# Designing a helical minibinder against Moritella CsgD

This site on the regulatory protein CsgD from Moritella poses a mixed chemical problem: a binder must cover aromatic and aliphatic side chains while accommodating charged neighbors and loops with exposed backbone. The starting design is a three-helix minibinder of 94 residues.

Target sequence: MSDYPNVVLLSQPSLQVATLVSCLRAKLDIPVQQLREVAEVERISIDDNLLLLVDTDNLSAISQEQLKNKLKQYHGMFRLALINLSDDTTMENISTWPSIFGVFNKRDELDVVCKGIEKITEGEFWMPRRTLSSLISIYRSNKAVDLDKKPELTTREQEILRQLMTGSSNLEIADALYVSEHTIKSHLYNVFKKIKVKNRLQAVSWAKENLI

Starting binder: SKREKKILKYLESKGYTEDEYYEQYLNVLQLAKYGKQLLKYYENNPNYYGEDEEEDEEEKELIIEELKESIEERDENIKALKKILKKLKKKRKQ

Structure prediction before any mutation:
């Protein structure tokens, strides 16, 4: 197993971001992989060595919600930190991010950000004590996260939806998966209810935006 | 057990499939792990961020107790879910 942290930065290009990456690589000898789009997160390994840095200033609110939805199934399996937070970001908003370990305000000095990231790679948290106290309070009170988690697509349901995207008929999917066509129809009924679509065309459209 | 039955009834009332029972177990397990990391760090780093800020010791102790209680509750739910899953696995073999 690798003892080195796997640091991944999700951000649009900017001078500020390039300066941070340069600092991490040069001063701290930390390799940094850069991603531009939420969809690229599917290409990385999510495990205890991952630190995902999310630049909130350069991601739309829609992209941030898409990312949160993709990551919630991995809560506790990796480490996440937010960078370039505006002063207006609430503790409540911060606490909605799965596996959050740290926060860095847009106005934080570069040396502070690099030090905080280094500490997070060592397994520490990096946030104001008030923010940490808020996380603890939410952790205690949030029963919906434990047992009331909304139904998500099962692995089988995702597989079927991916097959639908390639233009396969229900019969073709059934043959490929060694089940009856009736079984595929039942899965599709459940998928349509879960993602709140009415027909096959809408499901394919949803899948293009959420699975790829 | 009484907790086991309560949790099973809850899962059934939500309409979860047996595969979704396992997903619920994993979610609780990972959240308990995260909570233990929070506790360890909160107890051991009073001056981590916002240096020289004095901390209300009574408030700190209350927060620690609340977090410990939450971790214990999740640990008990993990035990119950594990037993439920073992029983489901046993049924499939029969």
């Amino acid at each position: 197993m690798s003892d080195y942290p796997n640091v991944v930065l999700l951000s649009q290009p900017s001078l500020q971001v390039a300066t941070l990456v340069s600092c991490l690589r040069a001063k701290l000898d930390i390799p940094v992989q850069q991603l531009r789009e939420v969809a690229e997160v599917e290409r990385i390994s999510i495990d205890d060595n991952l630190l995902l840095l999310v630049d909130t200033d350069n991601l739309s609110a829609i992209s941030q919600e898409q990312l949160k939805n993709k990551l919630k199934q991995y809560h506790g399996m990796f480490r996440l930190a937010l960078i370039n937070l505006s002063d207006d970001t609430t503790m409540e908003n911060i606490s909605t991010w799965p596996s959050i370990f740290g926060v860095f305000n847009k106005r934080d000095e570069l040396d502070v950000v690099c030090k905080g990231i280094e500490k997070i790679t060592e397994g520490e948290f990096w946030m104001p004590r008030r923010t940490l106290s808020s996380l603890i309070s939410i952790y205690r009170s949030n029963k919906a996260v434990d047992l009331d988690k909304k139904p998500e697509l099962t692995t089988r349901e995702q597989e079927i939806l991916r097959q639908l995207m390639t233009g396969s008929s229900n019969l073709e999917i059934a043959d490929a998966l060694y089940v009856s066509e009736h079984t595929i129809k039942s899965h599709l009924y459940n998928v349509f209810k879960k993602i709140k679509v009415k027909n096959r065309l809408q499901a394919v459209s949803w899948a293009k935006e959420n699975l790829i | 057990s009484k907790r086991e039955k309560k949790i099973l009834k809850y899962l059934e009332s939500k309409g979860y499939t047996e595969d979704e029972y396992y997903e619920q177990y994993l979610n609780v397990l990972q959240l308990a792990k995260y909570g233990k990391q929070l506790l360890k760090y909160y107890e051991n780093n009073p001056n981590y961020y916002g240096e020289d800020e004095e901390e209300d010791e009574e408030e700190k102790e209350l927060i620690i107790e609340e977090l410990k209680e939450s971790i214990e509750e999740r640990d008990e739910n993990i035990k119950a879910l594990k037993k439920i899953l073992k029983k489901l696995k046993k049924k499939r073999k029969q």

All structures and binding outcomes here are computational predictions, and none has been measured. Each mutant is made from, and compared with, the best design so far, called the current lead. Mutations are always in the binder.

## 1. Positions 20 and 63

Glu20 to Ala changes a residue with no steady target contact, while Ile63 to Val shortens one resting on target Ile136. Predicted binding is essentially unchanged, so the starting design stays. Valine still reaches Ile136, suggesting that the extra carbon is dispensable.

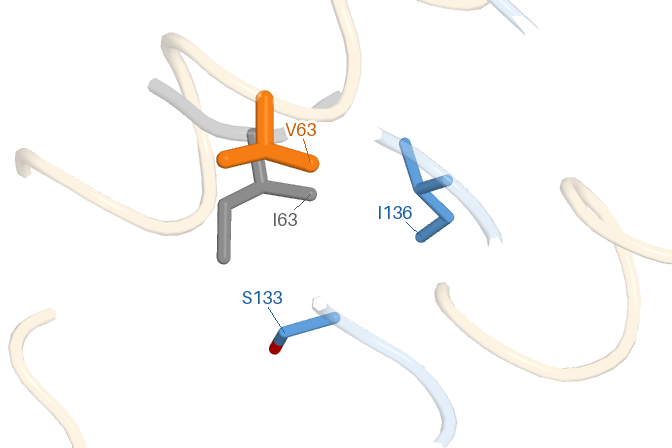
Ile63 to Val near target Ser133 and Ile136, with the old side chain gray, the new one orange and target residues blue. Each close-up shows one of several predicted models, with close polar atoms joined by dashes; some don't hold up in repeat predictions, and the text doesn't count them.

## 2. Positions 10 and 32

Tyr10 to Trp enlarges a ring lying against target Leu147, and Ala32 to Ser alters a residue grazing target Tyr139. Predicted affinity rises, and this mutant becomes the current lead. Trp10 lies on target Val145 and Asp146, while Ser32 remains peripheral. The broader ring may cover this loop better, but neither mutation is tested alone.

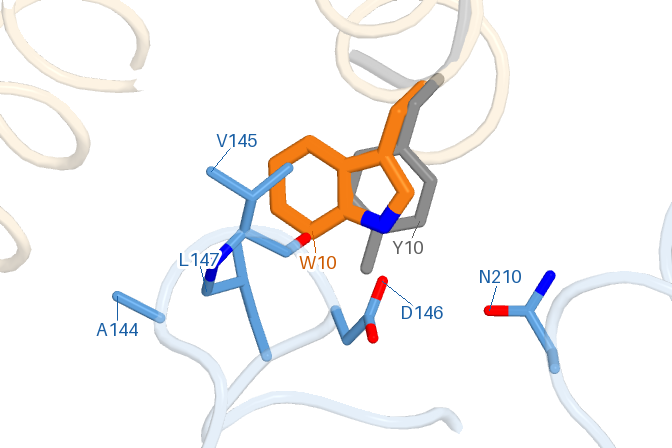
Tyr10 to Trp beside target Ala144, Val145, Asp146 and Leu147.

## 3. Positions 34 and 73

Tyr34 to Asn replaces a ring that touches target His75, Ser99, Phe101, Phe125 and Tyr139 and hydrogen-bonds to the Ile100 backbone. Glu73 to Ile removes a salt bridge partner for target Lys143. Predicted binding is far weaker, and the pair is dropped. The mutant cannot be placed reliably on the target. Asparagine is probably too small to fill the aromatic pocket, though the missing charge could also matter.

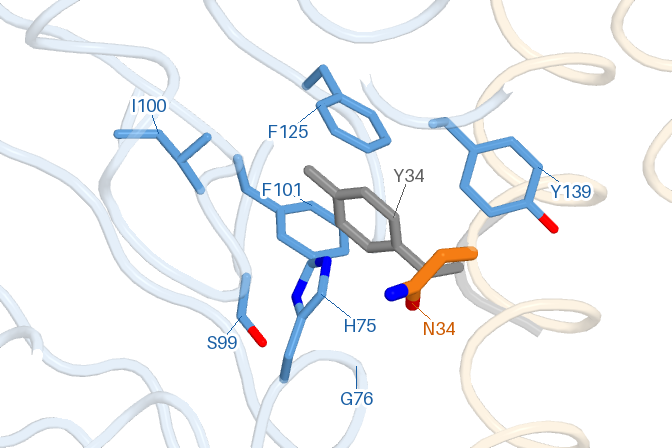
Tyr34 to Asn, laid onto the earlier pose, among target His75, Ile100, Phe101, Phe125 and Tyr139.

## 4. Positions 13 and 51

Ser13 to Asp adds charge at the edge of target Lys196. Glu51 to Arg reverses the charge of a loop residue that touches target Pro128 and bonds to the Arg129 backbone. Predicted affinity holds level, and neither is kept. Asp13 pairs with target Lys196 and Arg51 with target Asp108, but exposed salt bridges may only offset the contacts given up.

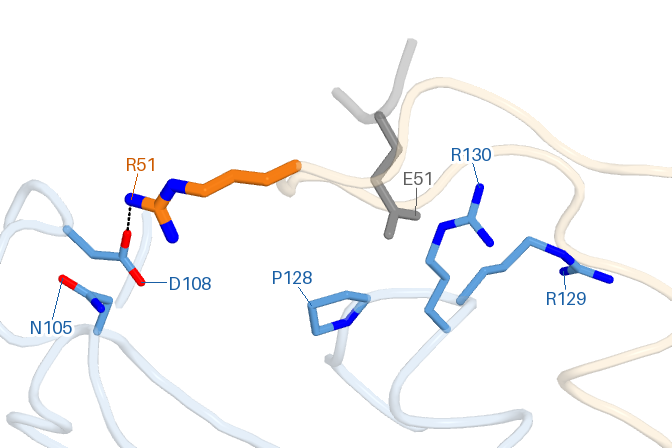
Glu51 to Arg near target Asp108, Pro128 and Arg129.

## 5. Position 51

Glu51 to Lys again changes the residue beside target Pro128 and Arg129. There is no clear change in predicted binding, and the current lead stands. Lys51 finds no lasting partner, but binder Glu53 takes over the Pro128 contact and Arg129 backbone bond, so this acidic loop appears able to compensate.

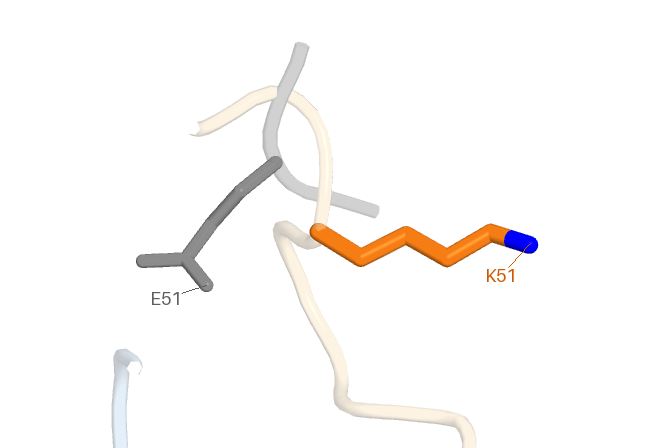
Glu51 to Lys, with no target residue close enough to be drawn.

## 6. Position 37

Gln37 to Ala trims a side chain lying on target Phe101 and Phe125. Predicted binding stays about the same, and glutamine is retained. Alanine only brushes Phe125, and binder Lys33 loses its salt bridge to target Asp48. Neither interaction seems to contribute much.

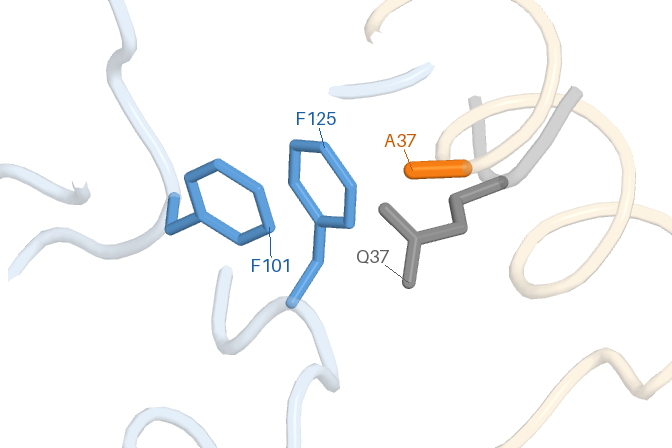
Gln37 to Ala beside target Phe101 and Phe125.

## 7. Positions 10 and 73

Trp10 to Tyr shrinks the ring on target Val145 and Asp146, and Glu73 to Asp shortens the acid paired with target Lys143. Predicted affinity is comparable, leaving the current lead in place. Tyr10 still touches Val145, and Asp73 keeps the salt bridge. Tryptophan therefore does not appear essential in this setting.

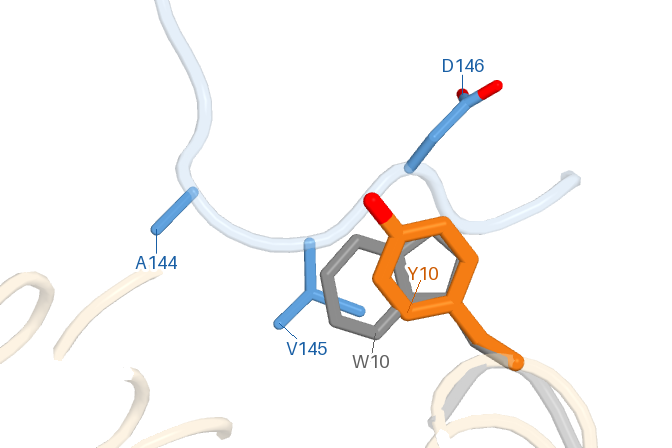
Trp10 to Tyr near target Ala144, Val145 and Asp146.

## 8. Positions 10 and 35

Trp10 to Tyr, at target Val145 and Asp146, now accompanies Gly35 to Ala, where the binder just grazes target Tyr139. Predicted affinity falls, and both are discarded. Ala35 presses on Tyr139, the binder shifts, and Tyr10 moves to target Leu147. Since tyrosine is tolerated in the previous mutant, crowding by the new methyl group is the likelier cause, though unproven.

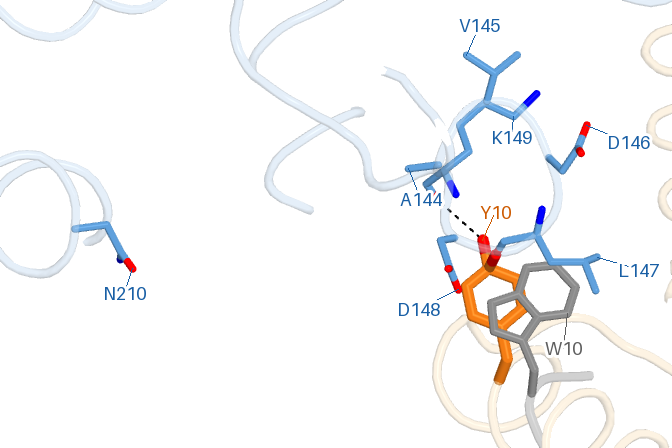
Trp10 to Tyr beside the target stretch from Ala144 to Lys149.

## 9. Position 31

Leu31 to Glu puts an acid in place of a residue that contacts target His75 and Ala144 and bonds through its backbone to target Tyr139. Predicted binding is much stronger, making this the current lead. Glu31 keeps the Tyr139 bond and adds one to the Ala144 backbone, while binder Lys6 and Val28 gain contacts with target Leu147 and Val145, respectively. The carboxylate probably secures this loop by accepting a backbone hydrogen bond, which a leucine side chain cannot do.

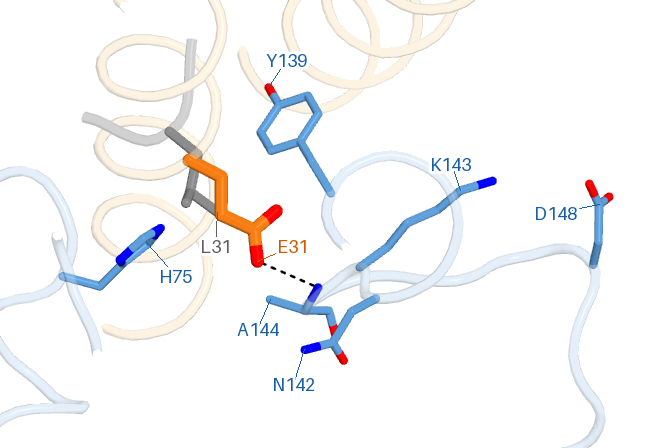
Leu31 to Glu among target His75, Tyr139, Lys143 and Ala144.

## 10. Positions 7 and 42

Ile7 to Val shortens a contact with target Leu147. Tyr42 to Phe removes the hydroxyl from a ring against target Arg129, Leu132 and Ile136. The pair leaves predicted affinity about where it was and is not adopted. Both replacements keep the same partners, which plausibly explains the tolerance here.

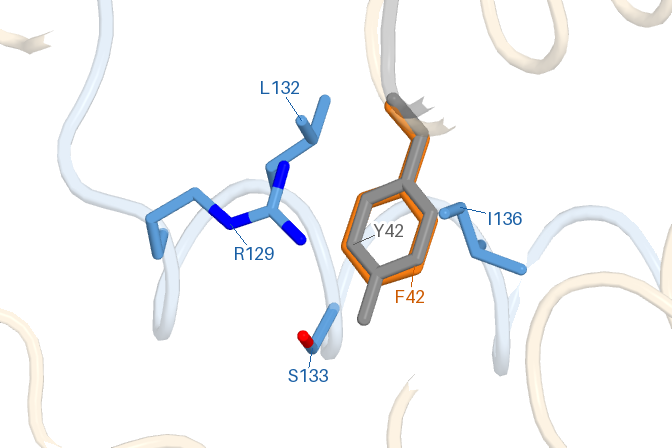
Tyr42 to Phe near target Arg129, Leu132, Ser133 and Ile136.

## 11. Position 6

Lys6 to Ile replaces a flexible side chain resting on target Leu147. Predicted binding is weaker, so lysine stays. Ile6 still touches Leu147, but binder Ile7 and Trp10 lose it, and Val28 leaves target Val145. The branched side chain may disturb how its neighbors meet the loop.

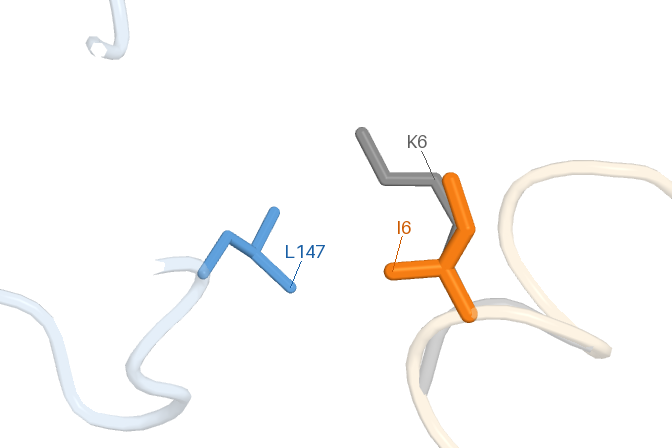
Lys6 to Ile beside target Leu147.

## 12. Positions 67 and 74

Leu67 to Trp adds bulk against target Ile136 and Tyr139. Arg74 to Leu replaces a side chain bonded to the backbone of target Tyr139 and Asn142. Predicted affinity falls sharply, and the mutant is set aside. Trp67 extends to target Arg140, but Leu74 makes no steady contact. Lost hydrogen bonds, crowding by the indole, or both could be responsible.

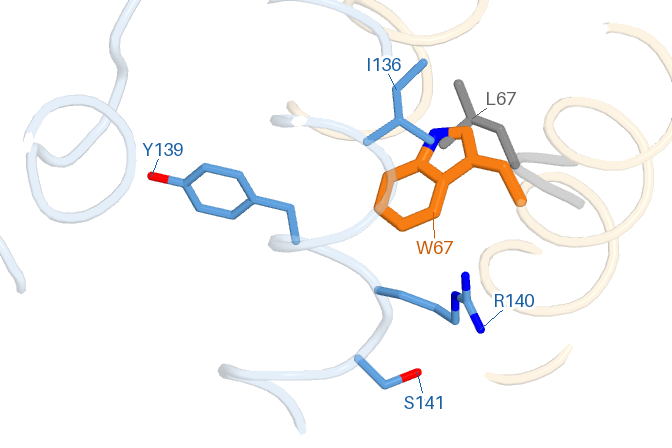
Leu67 to Trp near target Ile136, Tyr139 and Arg140.

## 13. Positions 10 and 34

Trp10 to Tyr alters the ring spanning target Ala144 to Leu147, and Tyr34 to Pro replaces the one seated among target His75, Phe101, Phe125 and Tyr139. The mutant has weaker predicted binding and is not kept. The binder shifts, with Tyr10 still on its loop but Pro34 reaching only target His75 and Gly76. The vacated pocket and proline's strain on the helix are likely contributors.

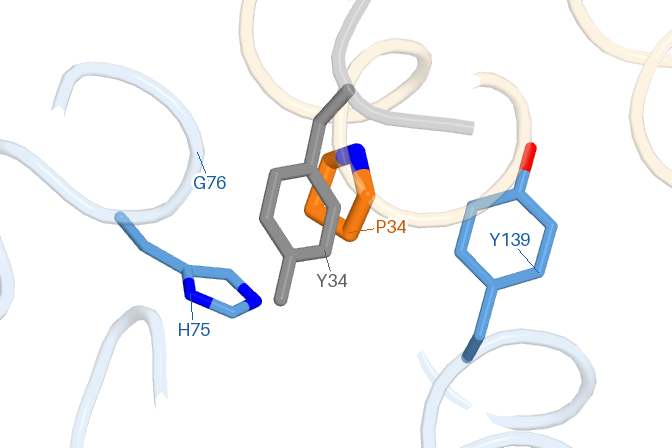
Tyr34 to Pro near target His75, Gly76 and Tyr139.

## 14. Position 77

Asn77 to Leu changes a polar residue at the fringe of target Val145 and Leu147. Predicted affinity drops, and asparagine remains. Leu77 settles against target Ala144 and Val145, but binder Glu31 loses its Ala144 bond and Val28 its Val145 contact. The new packing seems to displace more useful interactions.

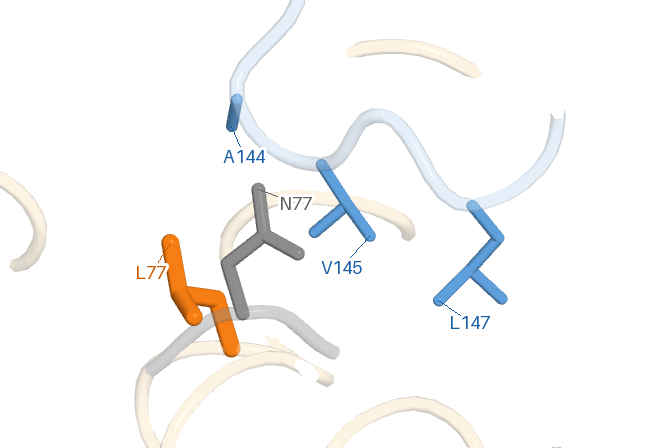
Asn77 to Leu beside target Ala144, Val145 and Leu147.

## 15. Positions 45 and 66

Asn45 to Tyr enlarges a loop residue with no steady target contact, and Glu66 to Leu replaces the salt bridge partner of target Arg140. Predicted binding is stronger, and both mutations enter the current lead. Tyr45 covers target Pro128, Arg129 and Leu132 and bonds to the backbone of Met127 and Arg129. Leu66 still lies against Arg140. The tyrosine's new contacts offer the readier explanation, although its effect is not isolated.

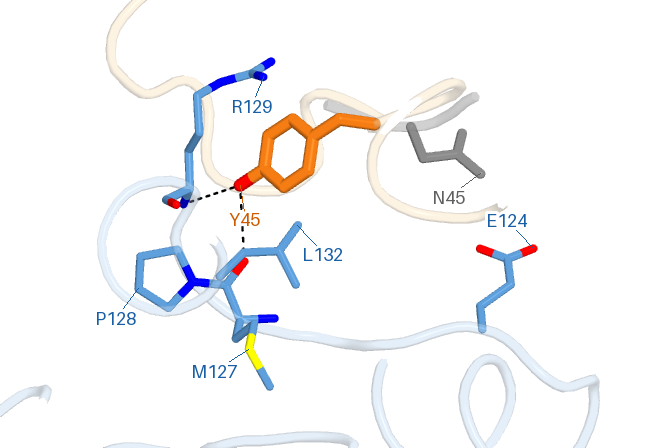
Asn45 to Tyr near target Met127, Pro128, Arg129 and Leu132.

## 16. Position 42

Tyr42 to Phe, now alone, changes the ring on target Leu132 and Ile136. Predicted binding is much weaker, so tyrosine stays. Phe42 keeps both partners, while binder Leu38 loses target Leu135 and Val28 loses target Val145. The local contacts do not explain so large a loss. Its tolerance in mutant 10 suggests that the effect depends on the surrounding sequence.

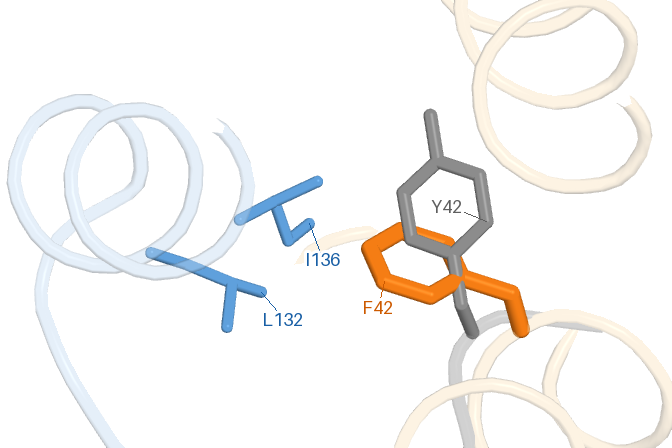
Tyr42 to Phe beside target Leu132 and Ile136.

## 17. Position 37

Gln37 to Ala again shortens the side chain on target Phe101 and Phe125. Predicted affinity hardly moves, and the current lead is retained. Ala37 touches Phe101 alone, reinforcing the impression that this position needs little reach.

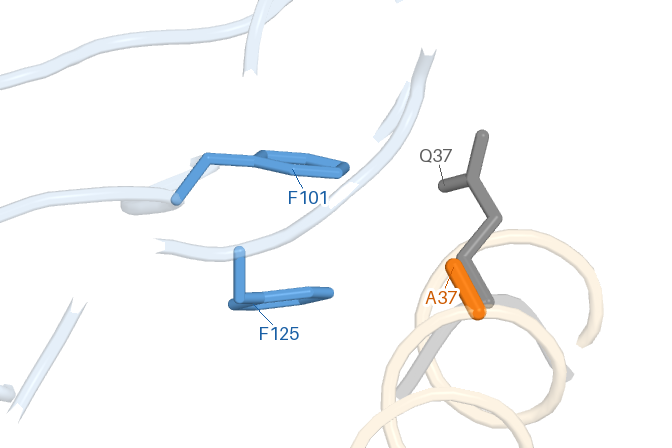
Gln37 to Ala near target Phe101 and Phe125.

## 18. Positions 41 and 77

Tyr41 to Leu replaces a ring that contacts target Glu124, Phe125 and Leu132 and bonds to the Phe125 backbone. Asn77 to Met changes the residue skirting target Val145 and Leu147. Predicted affinity falls steeply, and neither is carried forward. Leu41 gives up Glu124 and the hydrogen bond. Met77 contacts target Ala144, and binder Glu31 loses its bond there, as with Leu77. Both mutations may contribute.

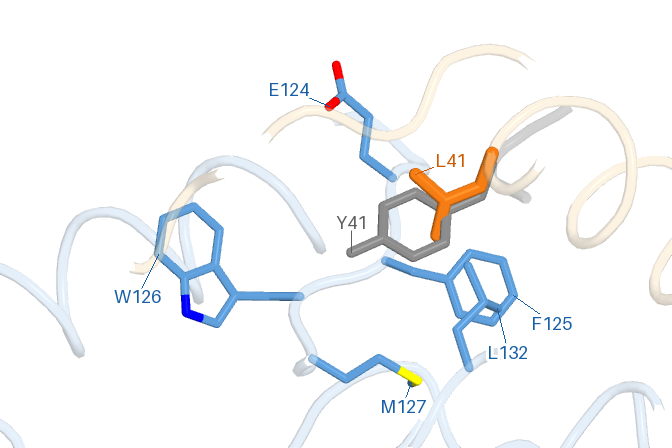
Tyr41 to Leu among target Glu124, Phe125 and Leu132.

## The final design

Mutant 15 is the best overall, combining Tyr10 to Trp, Leu31 to Glu, Ala32 to Ser, Asn45 to Tyr and Glu66 to Leu. Its interface is confidently modelled, and its predicted binding is far stronger than the starting design's.

Final binder: SKREKKILKWLESKGYTEDEYYEQYLNVLQESKYGKQLLKYYENYPNYYGEDEEEDEEEKELIIELLKESIEERDENIKALKKILKKLKKKRKQ

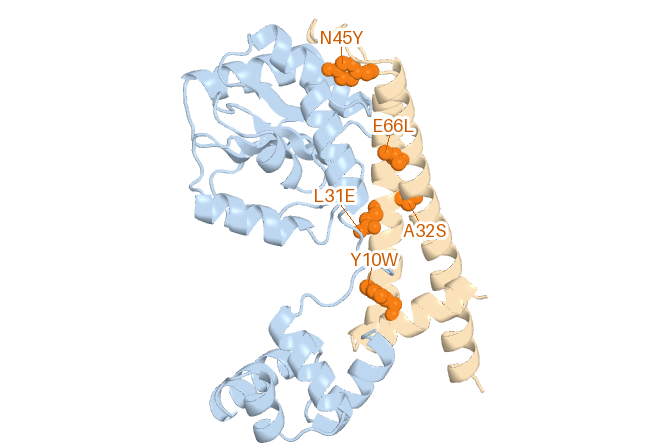
The final complex, with the target pale blue, the binder pale orange and the side chains that differ from the start as orange spheres.

## What this target wants

The predictions favor aromatic residues that combine packing with hydrogen bonds to target backbone. Binder Tyr34 fills the pocket by target Phe101 and Phe125, Tyr41 bonds to Phe125, and Tyr45 engages Met127 through Arg129, though the evidence for each comes from paired mutations. Binder Leu38, Tyr42, Ile63 and Leu67 cover the hydrophobic helical face around target Ile136, and position 42 is safest as tyrosine.

Along target Tyr139 to Leu147, the predictions favor polar anchors: above all binder Glu31, and probably Arg74, with an aromatic ring at position 10 and flexible lysine at 6. Binder positions 37 and 51 are permissive, and extra peripheral salt bridges bring no evident gain. The changes to avoid are large hydrophobic residues at 77, isoleucine at 6 and, more tentatively, added bulk at 35 or 67 and loss of the rings at 34 or 41.